# Side-chain preferences of a nanobody against a putative pterin-4-alpha-carbinolamine dehydratase

A surface that mixes nonpolar side chains with amides and a carboxylate requires a binder to cover the former without depriving the latter of hydrogen bonds. This was the problem posed by a site of helices and loops on a putative pterin-4-alpha-carbinolamine dehydratase from Sphaerotilaceae. All structures and effects described here were computed predictions, plausible but untested by experiment.

Target sequence: MTLADLPTHCSNEVTALSEAEVSDLLDQISGWRLTQGALERRINFPNFHQTMAFVNAVAQLANEQDHHPDMHIAYGRCVVRFNTHSVRGISVNDFICAQLVNAMQPTSA

Starting nanobody: QVQLQESGGGLVQPGGSLRLSCAASGTIFGIKAMGWYRQAPGKERELVASIFLFGTIKYAESVEGRFTISRDNVKNTLYLQMNSLKPEDTAMYYCRDLIYKSWGQGTQVTVSS

In silico complex, binder last:
Amino acid sequence: MTLADLPTHCSNEVTALSEAEVSDLLDQISGWRLTQGALERRINFPNFHQTMAFVNAVAQLANEQDHHPDMHIAYGRCVVRFNTHSVRGISVNDFICAQLVNAMQPTSA
Amino acid sequence: QVQLQESGGGLVQPGGSLRLSCAASGTIFGIKAMGWYRQAPGKERELVASIFLFGTIKYAESVEGRFTISRDNVKNTLYLQMNSLKPEDTAMYYCRDLIYKSWGQGTQVTVSS
């Protein structure tokens, strides 16, 4: 399974990915790691205005996808966490949303 | 689904200017990360300019200083101001949503005397 083969829209019918599948997809996506049962990305910002612009963009994305993260917000930081409660694990939807978040702003390499 | 429609192409003499527009519709997600691409006959599509969530802008080296990308999030419209046009800029120009990877239909720009 490759990251490039995933659709850009989440599905209501998903299953939990195996540990091997999650590891393989994580190797293909930048900026995310598996932490305590969720795909997690930590993003820093120079100020609260940019932090909230990012948060609001993720919120709009999540509402369009009907797949919602947990977010921890501080003055210049947002930690975004995706998992799939219905399968009690990680599904392709978590990786679909992670890719969409990454497409909003290029990462510094 | 995001629908993208380009306009503003046409025939112009070298040194002239054109302003391309790309109207986005079909989603409230908007135009948060967008790009302009072009394809000359016999060549692959190439990125011309992109604009991202925080206003980070990237240009192809061949157009930097002559082209300006901008957007209007209220009108959901992306723009490309093209100045000092050269025959080498002749191509079909496409708007793209970089998040959902959607393409517009294209608008032709022809620079010739």
């Amino acid at each position: 399974m490759t990251l490039a083969d995933l659709p850009t829209h989440c599905s209501n019918e998903v299953t939990a990915l195996s540990e091997a599948e999650v590891s393989d997809l994580l190797d293909q996506i930048s900026g995310w790691r598996l932490t305590q049962g969720a795909l997690e990305r930590r993003i820093n910002f120079p100020n609260f205005h940019q932090t909230m612009a990012f948060v609001n963009a993720v919120a709009q994305l999540a509402n369009e996808q009907d797949h919602h993260p947990d977010m921890h917000i501080a003055y210049g930081r947002c930690v975004v966490r995706f998992n799939t409660h219905s399968v009690r694990g990680i599904s392709v939807n978590d990786f679909i949303c992670a890719q969409l978040v990454n497409a909003m702003q290029p990462t510094s390499a | 689904q995001v629908q993208l429609q380009e306009s503003g192409g046409g025939l112009v003499q070298p040194g002239g200017s054109l302003r391309l527009s790309c109207a986005a519709s079909g989603t409230i997600f908007g135009i948060k990360a967008m790009g302009w691409y072009r394809q000359a006959p016999g060549k692959e599509r190439e990125l011309v300019a992109s604009i991202f969530l925080f206003g980070t802008i990237k240009y192809a080296e061949s157009v930097e200083g002559r082209f300006t990308i901008s957007r209007d999030n209220v009108k959901n419209t992306l723009y490309l101001q093209m100045n000092s046009l050269k025959p080498e800029d002749t191509a079909m120009y496409y708007c793209r949503d970089l998040i959902y990877k959607s393409w517009g239909q294209g608008t032709q720009v022809t620079v010739s005397s």

Numbering ran sequentially along each chain, and mutated positions always belonged to the binder. Each step was compared with the template, the best design up to that point.

## The helical face and adjoining loop

In step 1, with I to N at position 28, F to K at position 29 and L to Y at position 53, predicted binding fell sharply. No reliable complex was obtained. Binder F29 in CDR1 had lain against target Q60, L61, E64 and M104, and binder L53 in CDR2 against target F54, A57 and M104. Either patch may have been disrupted.

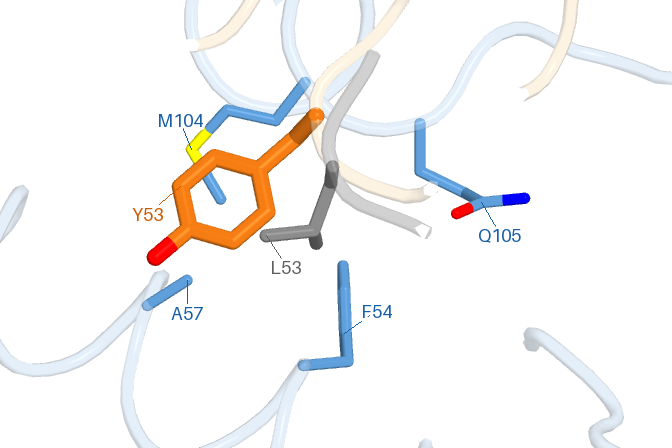
L to Y at position 53, with the old side chain gray, the new one orange, and target F54, A57, M104 and Q105 blue. In every panel, a dashed line is a polar contact in that particular model; only those that persist from model to model count as bonds in the text.

Owing to F to Y at position 52 and Y to D at position 100, the modelled complex weakened greatly in step 2 and had no dependable geometry. Binder Y100 in CDR3 had hydrogen-bonded to target E64 and Q65. Aspartate there would plausibly be repelled by E64, although its effect was not isolated.

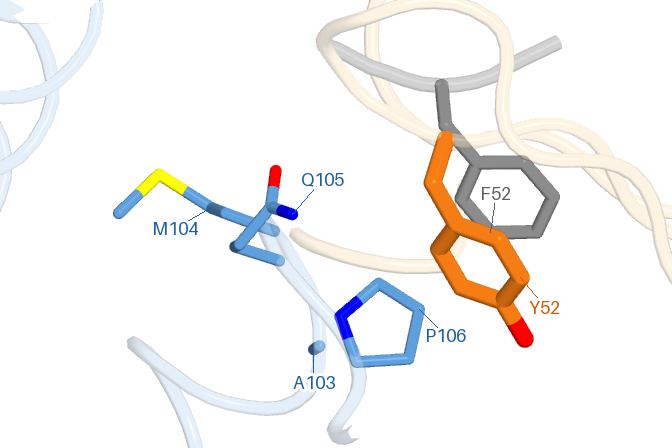
F to Y at position 52, beside target M104, Q105 and P106.

Where I to V at position 28 and L to G at position 53 were made, in step 3, predicted affinity dropped steeply, and the binder could not be placed with confidence. Binder I28 had only grazed the target, so the likelier cause was removal of the leucine covering target F54, A57 and M104.

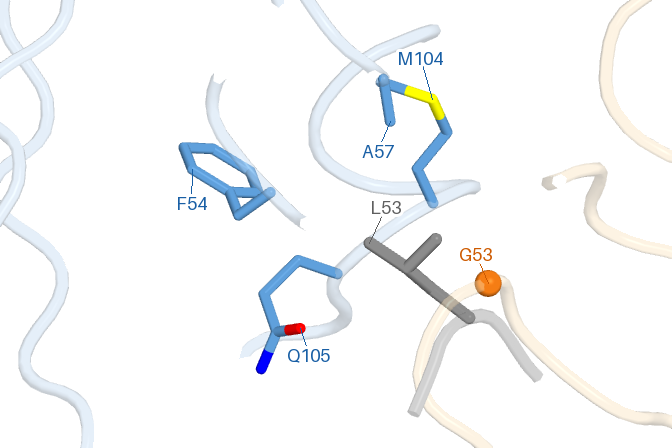
L to G at position 53, with target F54, A57 and M104.

With F to Y at position 52 and I to V at position 99, predicted binding went up in step 4, and both mutations entered the template. The tyrosine kept the contacts with target Q105 and P106 and added M104. The smaller valine still met target L100, A103 and M104, while binder K101 reached target T8. Neither mutation could be credited alone, but the result pointed to aspartate as the liability in step 2.

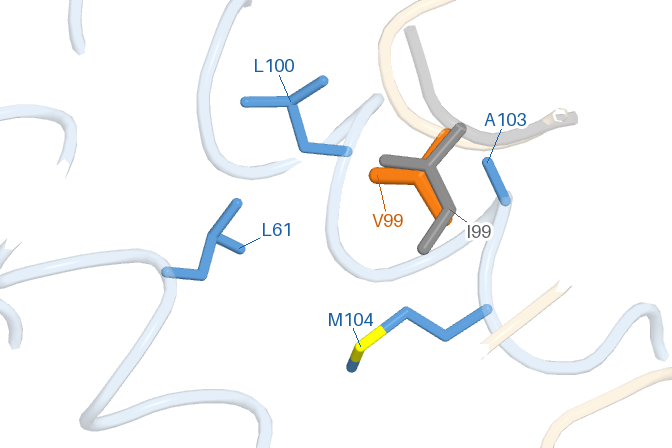
I to V at position 99, among target L61, L100, A103 and M104.

After I to G at position 28 in step 5, the modelled complex remained about as stable as before. Contact with target Q60 gave way to a backbone hydrogen bond to target E64, perhaps an even exchange. The template kept its isoleucine.

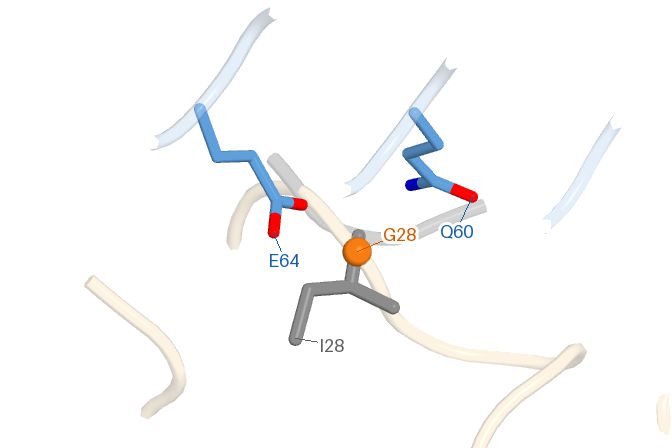
I to G at position 28, near target Q60 and E64.

## The CDR2 flank and the end of CDR1

Where step 6 combined F to L at position 54, T to E at position 56 and K to E at position 58, predicted affinity climbed, and all three were carried forward. The leucine retained contact with target F45 and Q50. Both glutamates rested against target P106, and binder E58 hydrogen-bonded to target T107, including its backbone. These gains apparently outweighed the hydrogen bonds to target Q105 lost from positions 53, 54 and 56.

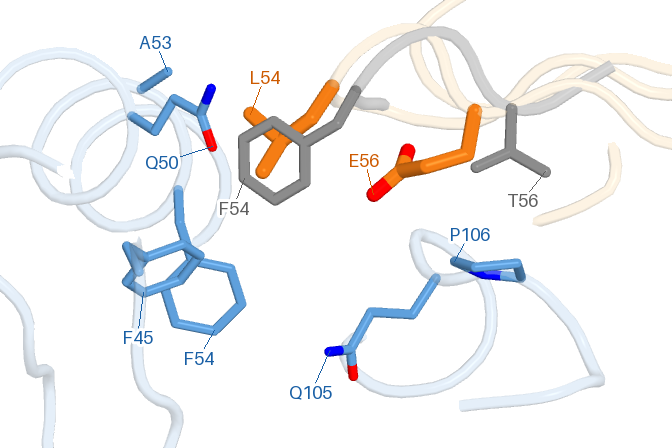
F to L at position 54 and T to E at position 56, with target F45, Q50, Q105 and P106.

With K to Y at position 32 in step 7, predicted binding rose, giving a new template. The lysine had merely brushed target A57 and Q60. Tyrosine lay against both, as well as target L61, E64 and M104, and hydrogen-bonded to Q60, E64 and the L61 backbone. A ring bearing a hydroxyl seemed suited to this mixed surface, even though binder Y100 lost contact with target L100.

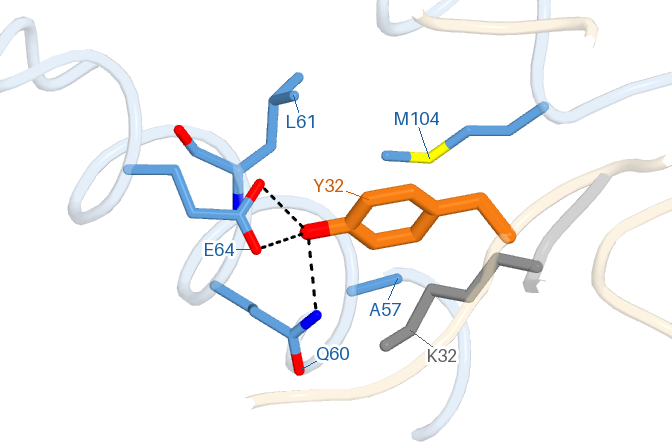
K to Y at position 32, with target A57, Q60, L61, E64 and M104.

Owing to A to Y at position 33, the modelled complex became much weaker in step 8, and no credible binding mode emerged. The alanine had sat against target M104, probably in a space too small for a ring.

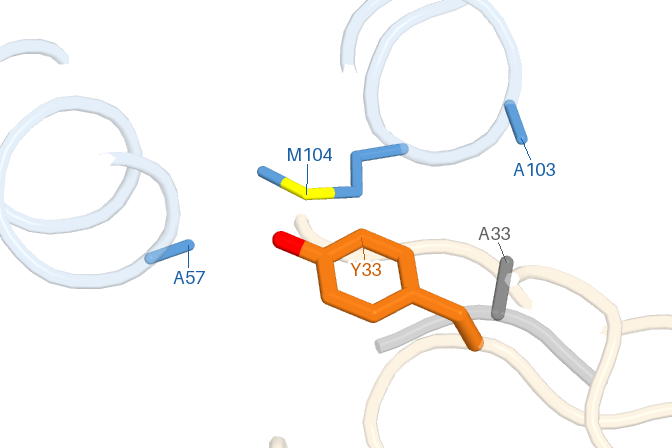
A to Y at position 33, near target A57, A103 and M104.

Where E to W at position 56 was made, in step 9, predicted affinity fell far below that of the template. Tryptophan kept target P106 and reached A109, but binder Y52 lost target M104 and Q105, and binder Y32 lost target L61. Accommodating the indole at the edge may have displaced more central contacts.

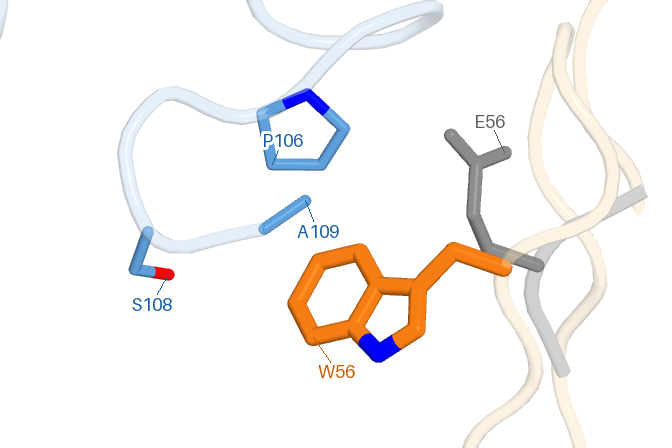
E to W at position 56, beside target P106, S108 and A109.

## The center and rim of the interface

Step 10 introduced L to K at position 53, L to I at position 54 and L to Y at position 98, and predicted binding went down drastically. The binder's placement became uncertain. Its L54 had met target F45 and Q50, and its L98 had skimmed target A103. Charge at position 53, facing nonpolar target F54, A57 and M104, was a plausible but unproven cause.

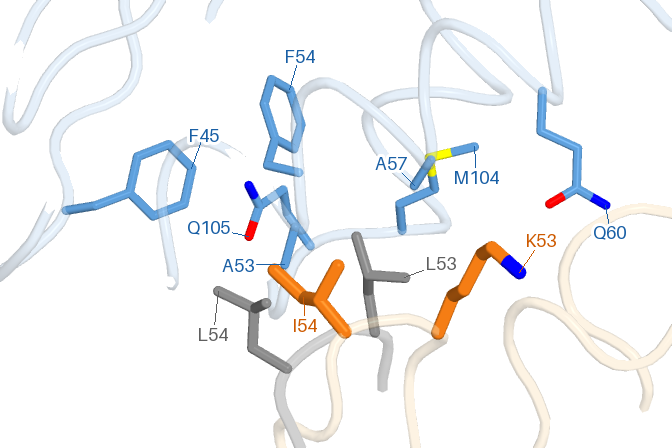
L to K at position 53 and L to I at position 54, with target F45, F54, A57 and M104.

Owing to I to G at position 28, the modelled complex strengthened in step 11, and the glycine was retained. Unlike in step 5, the isoleucine had no persistent contact to give up. Glycine itself scarcely met target E64, but the backbone of binder G30 gained a hydrogen bond to that residue, and binder Y100 gained one to target Q65. Greater flexibility may have let CDR1 resettle, at the cost of some contacts with target Q60 and E64.

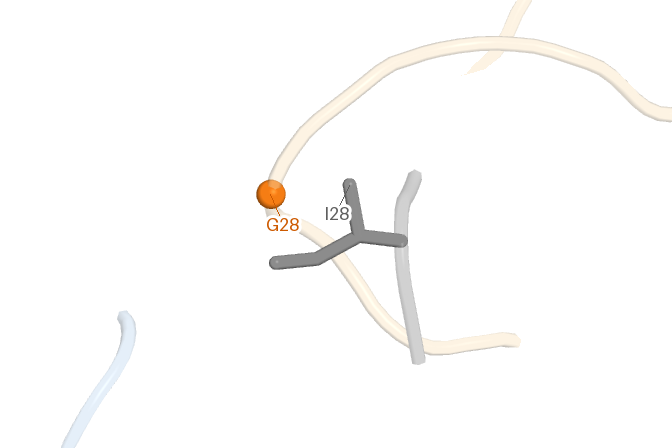
I to G at position 28, with the old binder superimposed on the new pose and no target residue near enough to draw.

Where step 12 made V to F at position 99, predicted affinity declined severely. The ring added target L61 to the valine's contacts, but binder Y32 lost its packing on L61 and its hydrogen bond to target E64, and binder F29 also parted from E64. Phenylalanine probably competed with Y32 for space.

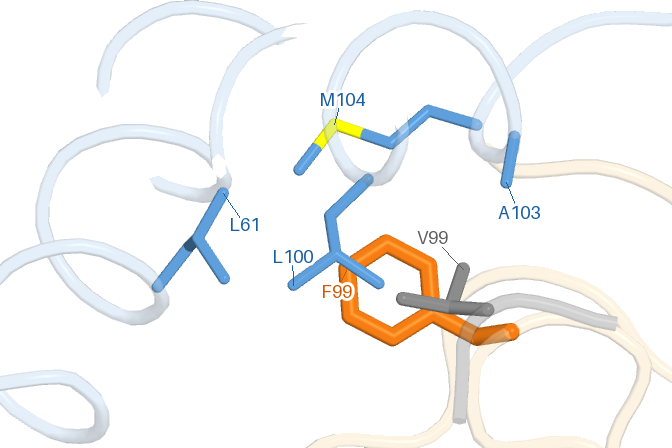
V to F at position 99, among target L61, L100, A103 and M104.

With Y to K at position 52 in step 13, predicted binding decreased greatly. Tyrosine had covered target M104, Q105 and P106, whereas lysine met only P106, and CDR3 lost contacts with target Q65 and T8. A flexible, charged chain seemed a poor substitute for a flat ring.

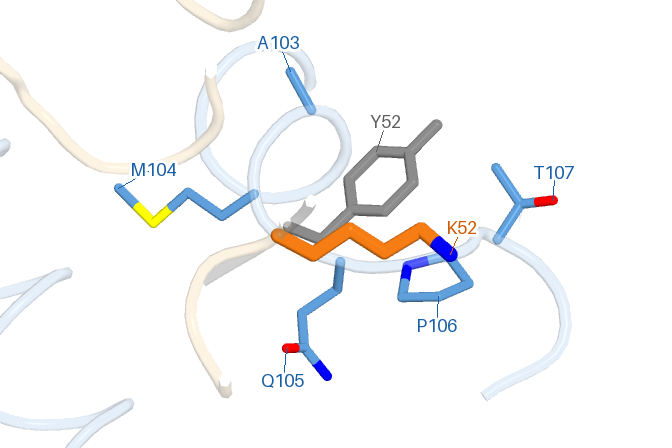
Y to K at position 52, along target A103 to T107.

Owing to F to W at position 29, Y to W at position 52 and L to I at position 54, the modelled complex was far weaker in step 14. Positions 29 and 54 kept their partners (target H9 and E64, and target F45 and Q50, respectively). Binder W52 lost target M104, however, and CDR3 lost target H9 and T8. The larger rings may have shifted the binder, though no single mutation could be blamed.

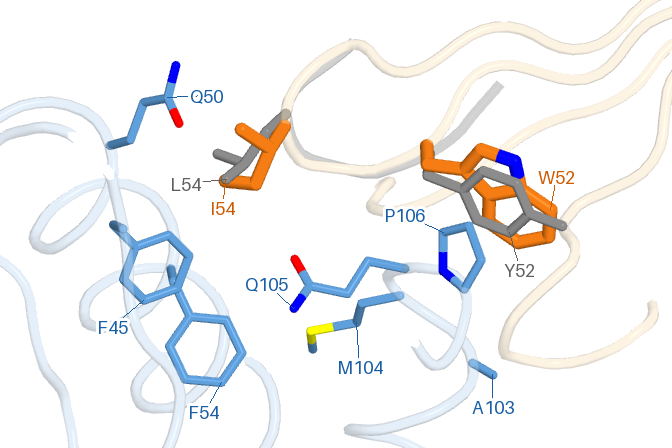
Y to W at position 52 and L to I at position 54, with target F45, Q50, M104, Q105 and P106.

Where Y to M at position 52 was made, in step 15, predicted affinity went down. Methionine held target M104 and P106 but not Q105, and binder L53 lost its backbone hydrogen bond to target M104. The penalty was smaller than with lysine, suggesting that a nonpolar chain partly replaced the ring.

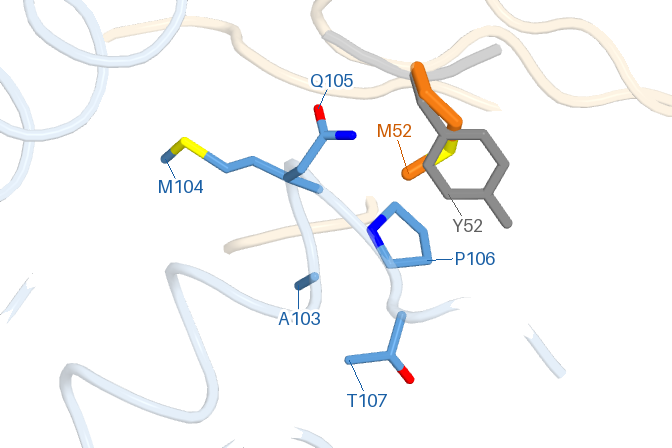
Y to M at position 52, along target A103 to T107.

With L to I at position 98 in step 16, predicted binding stayed about level, and the template was unchanged. Both isomers made only glancing contact with target A103, which probably explained the indifference.

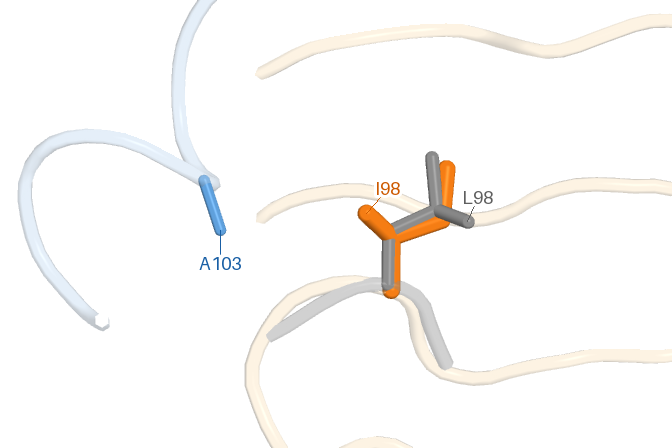
L to I at position 98, near target A103.

## The whole interface

The best design was the template from step 11, predicted to bind far better than the starting nanobody. Its new residues were G28, Y32, Y52, L54, E56, E58 and V99.

Final nanobody: QVQLQESGGGLVQPGGSLRLSCAASGTGFGIYAMGWYRQAPGKERELVASIYLLGEIEYAESVEGRFTISRDNVKNTLYLQMNSLKPEDTAMYYCRDLVYKSWGQGTQVTVSS

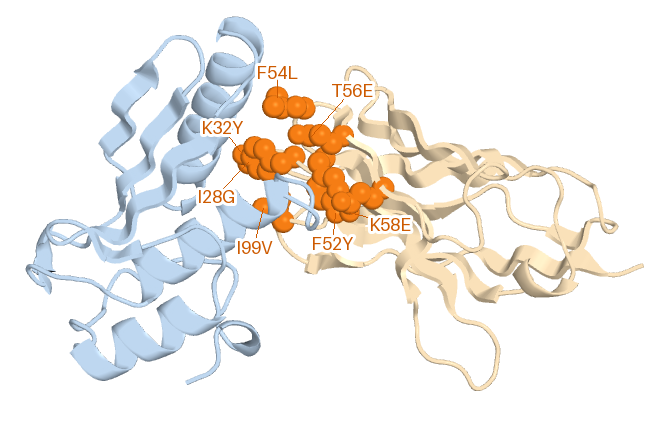
The final complex, with the target pale blue, the binder pale orange and side chains differing from the start as orange spheres.

The predictions favored closely fitted packing around target M104, supplied by binder Y32, Y52, L53 and V99. They also favored hydrogen-bond donors for target E64, namely binder Y32, Y100 and the G30 backbone, with glycine at position 28 helping only in the later template. On the flank, binder L54 against target F45 and Q50 was favored as a set with binder E56 and E58 along target P106 to S108.

The predictions disfavored large rings at positions 33, 56 and 99, and lysine or, less strongly, methionine at position 52. Combined mutations also argued, less directly, against replacing binder L53 or placing an acid at position 100. Added bulk was favored at position 32, where the original side chain had hardly reached the target, and disfavored where it appeared to displace central contacts.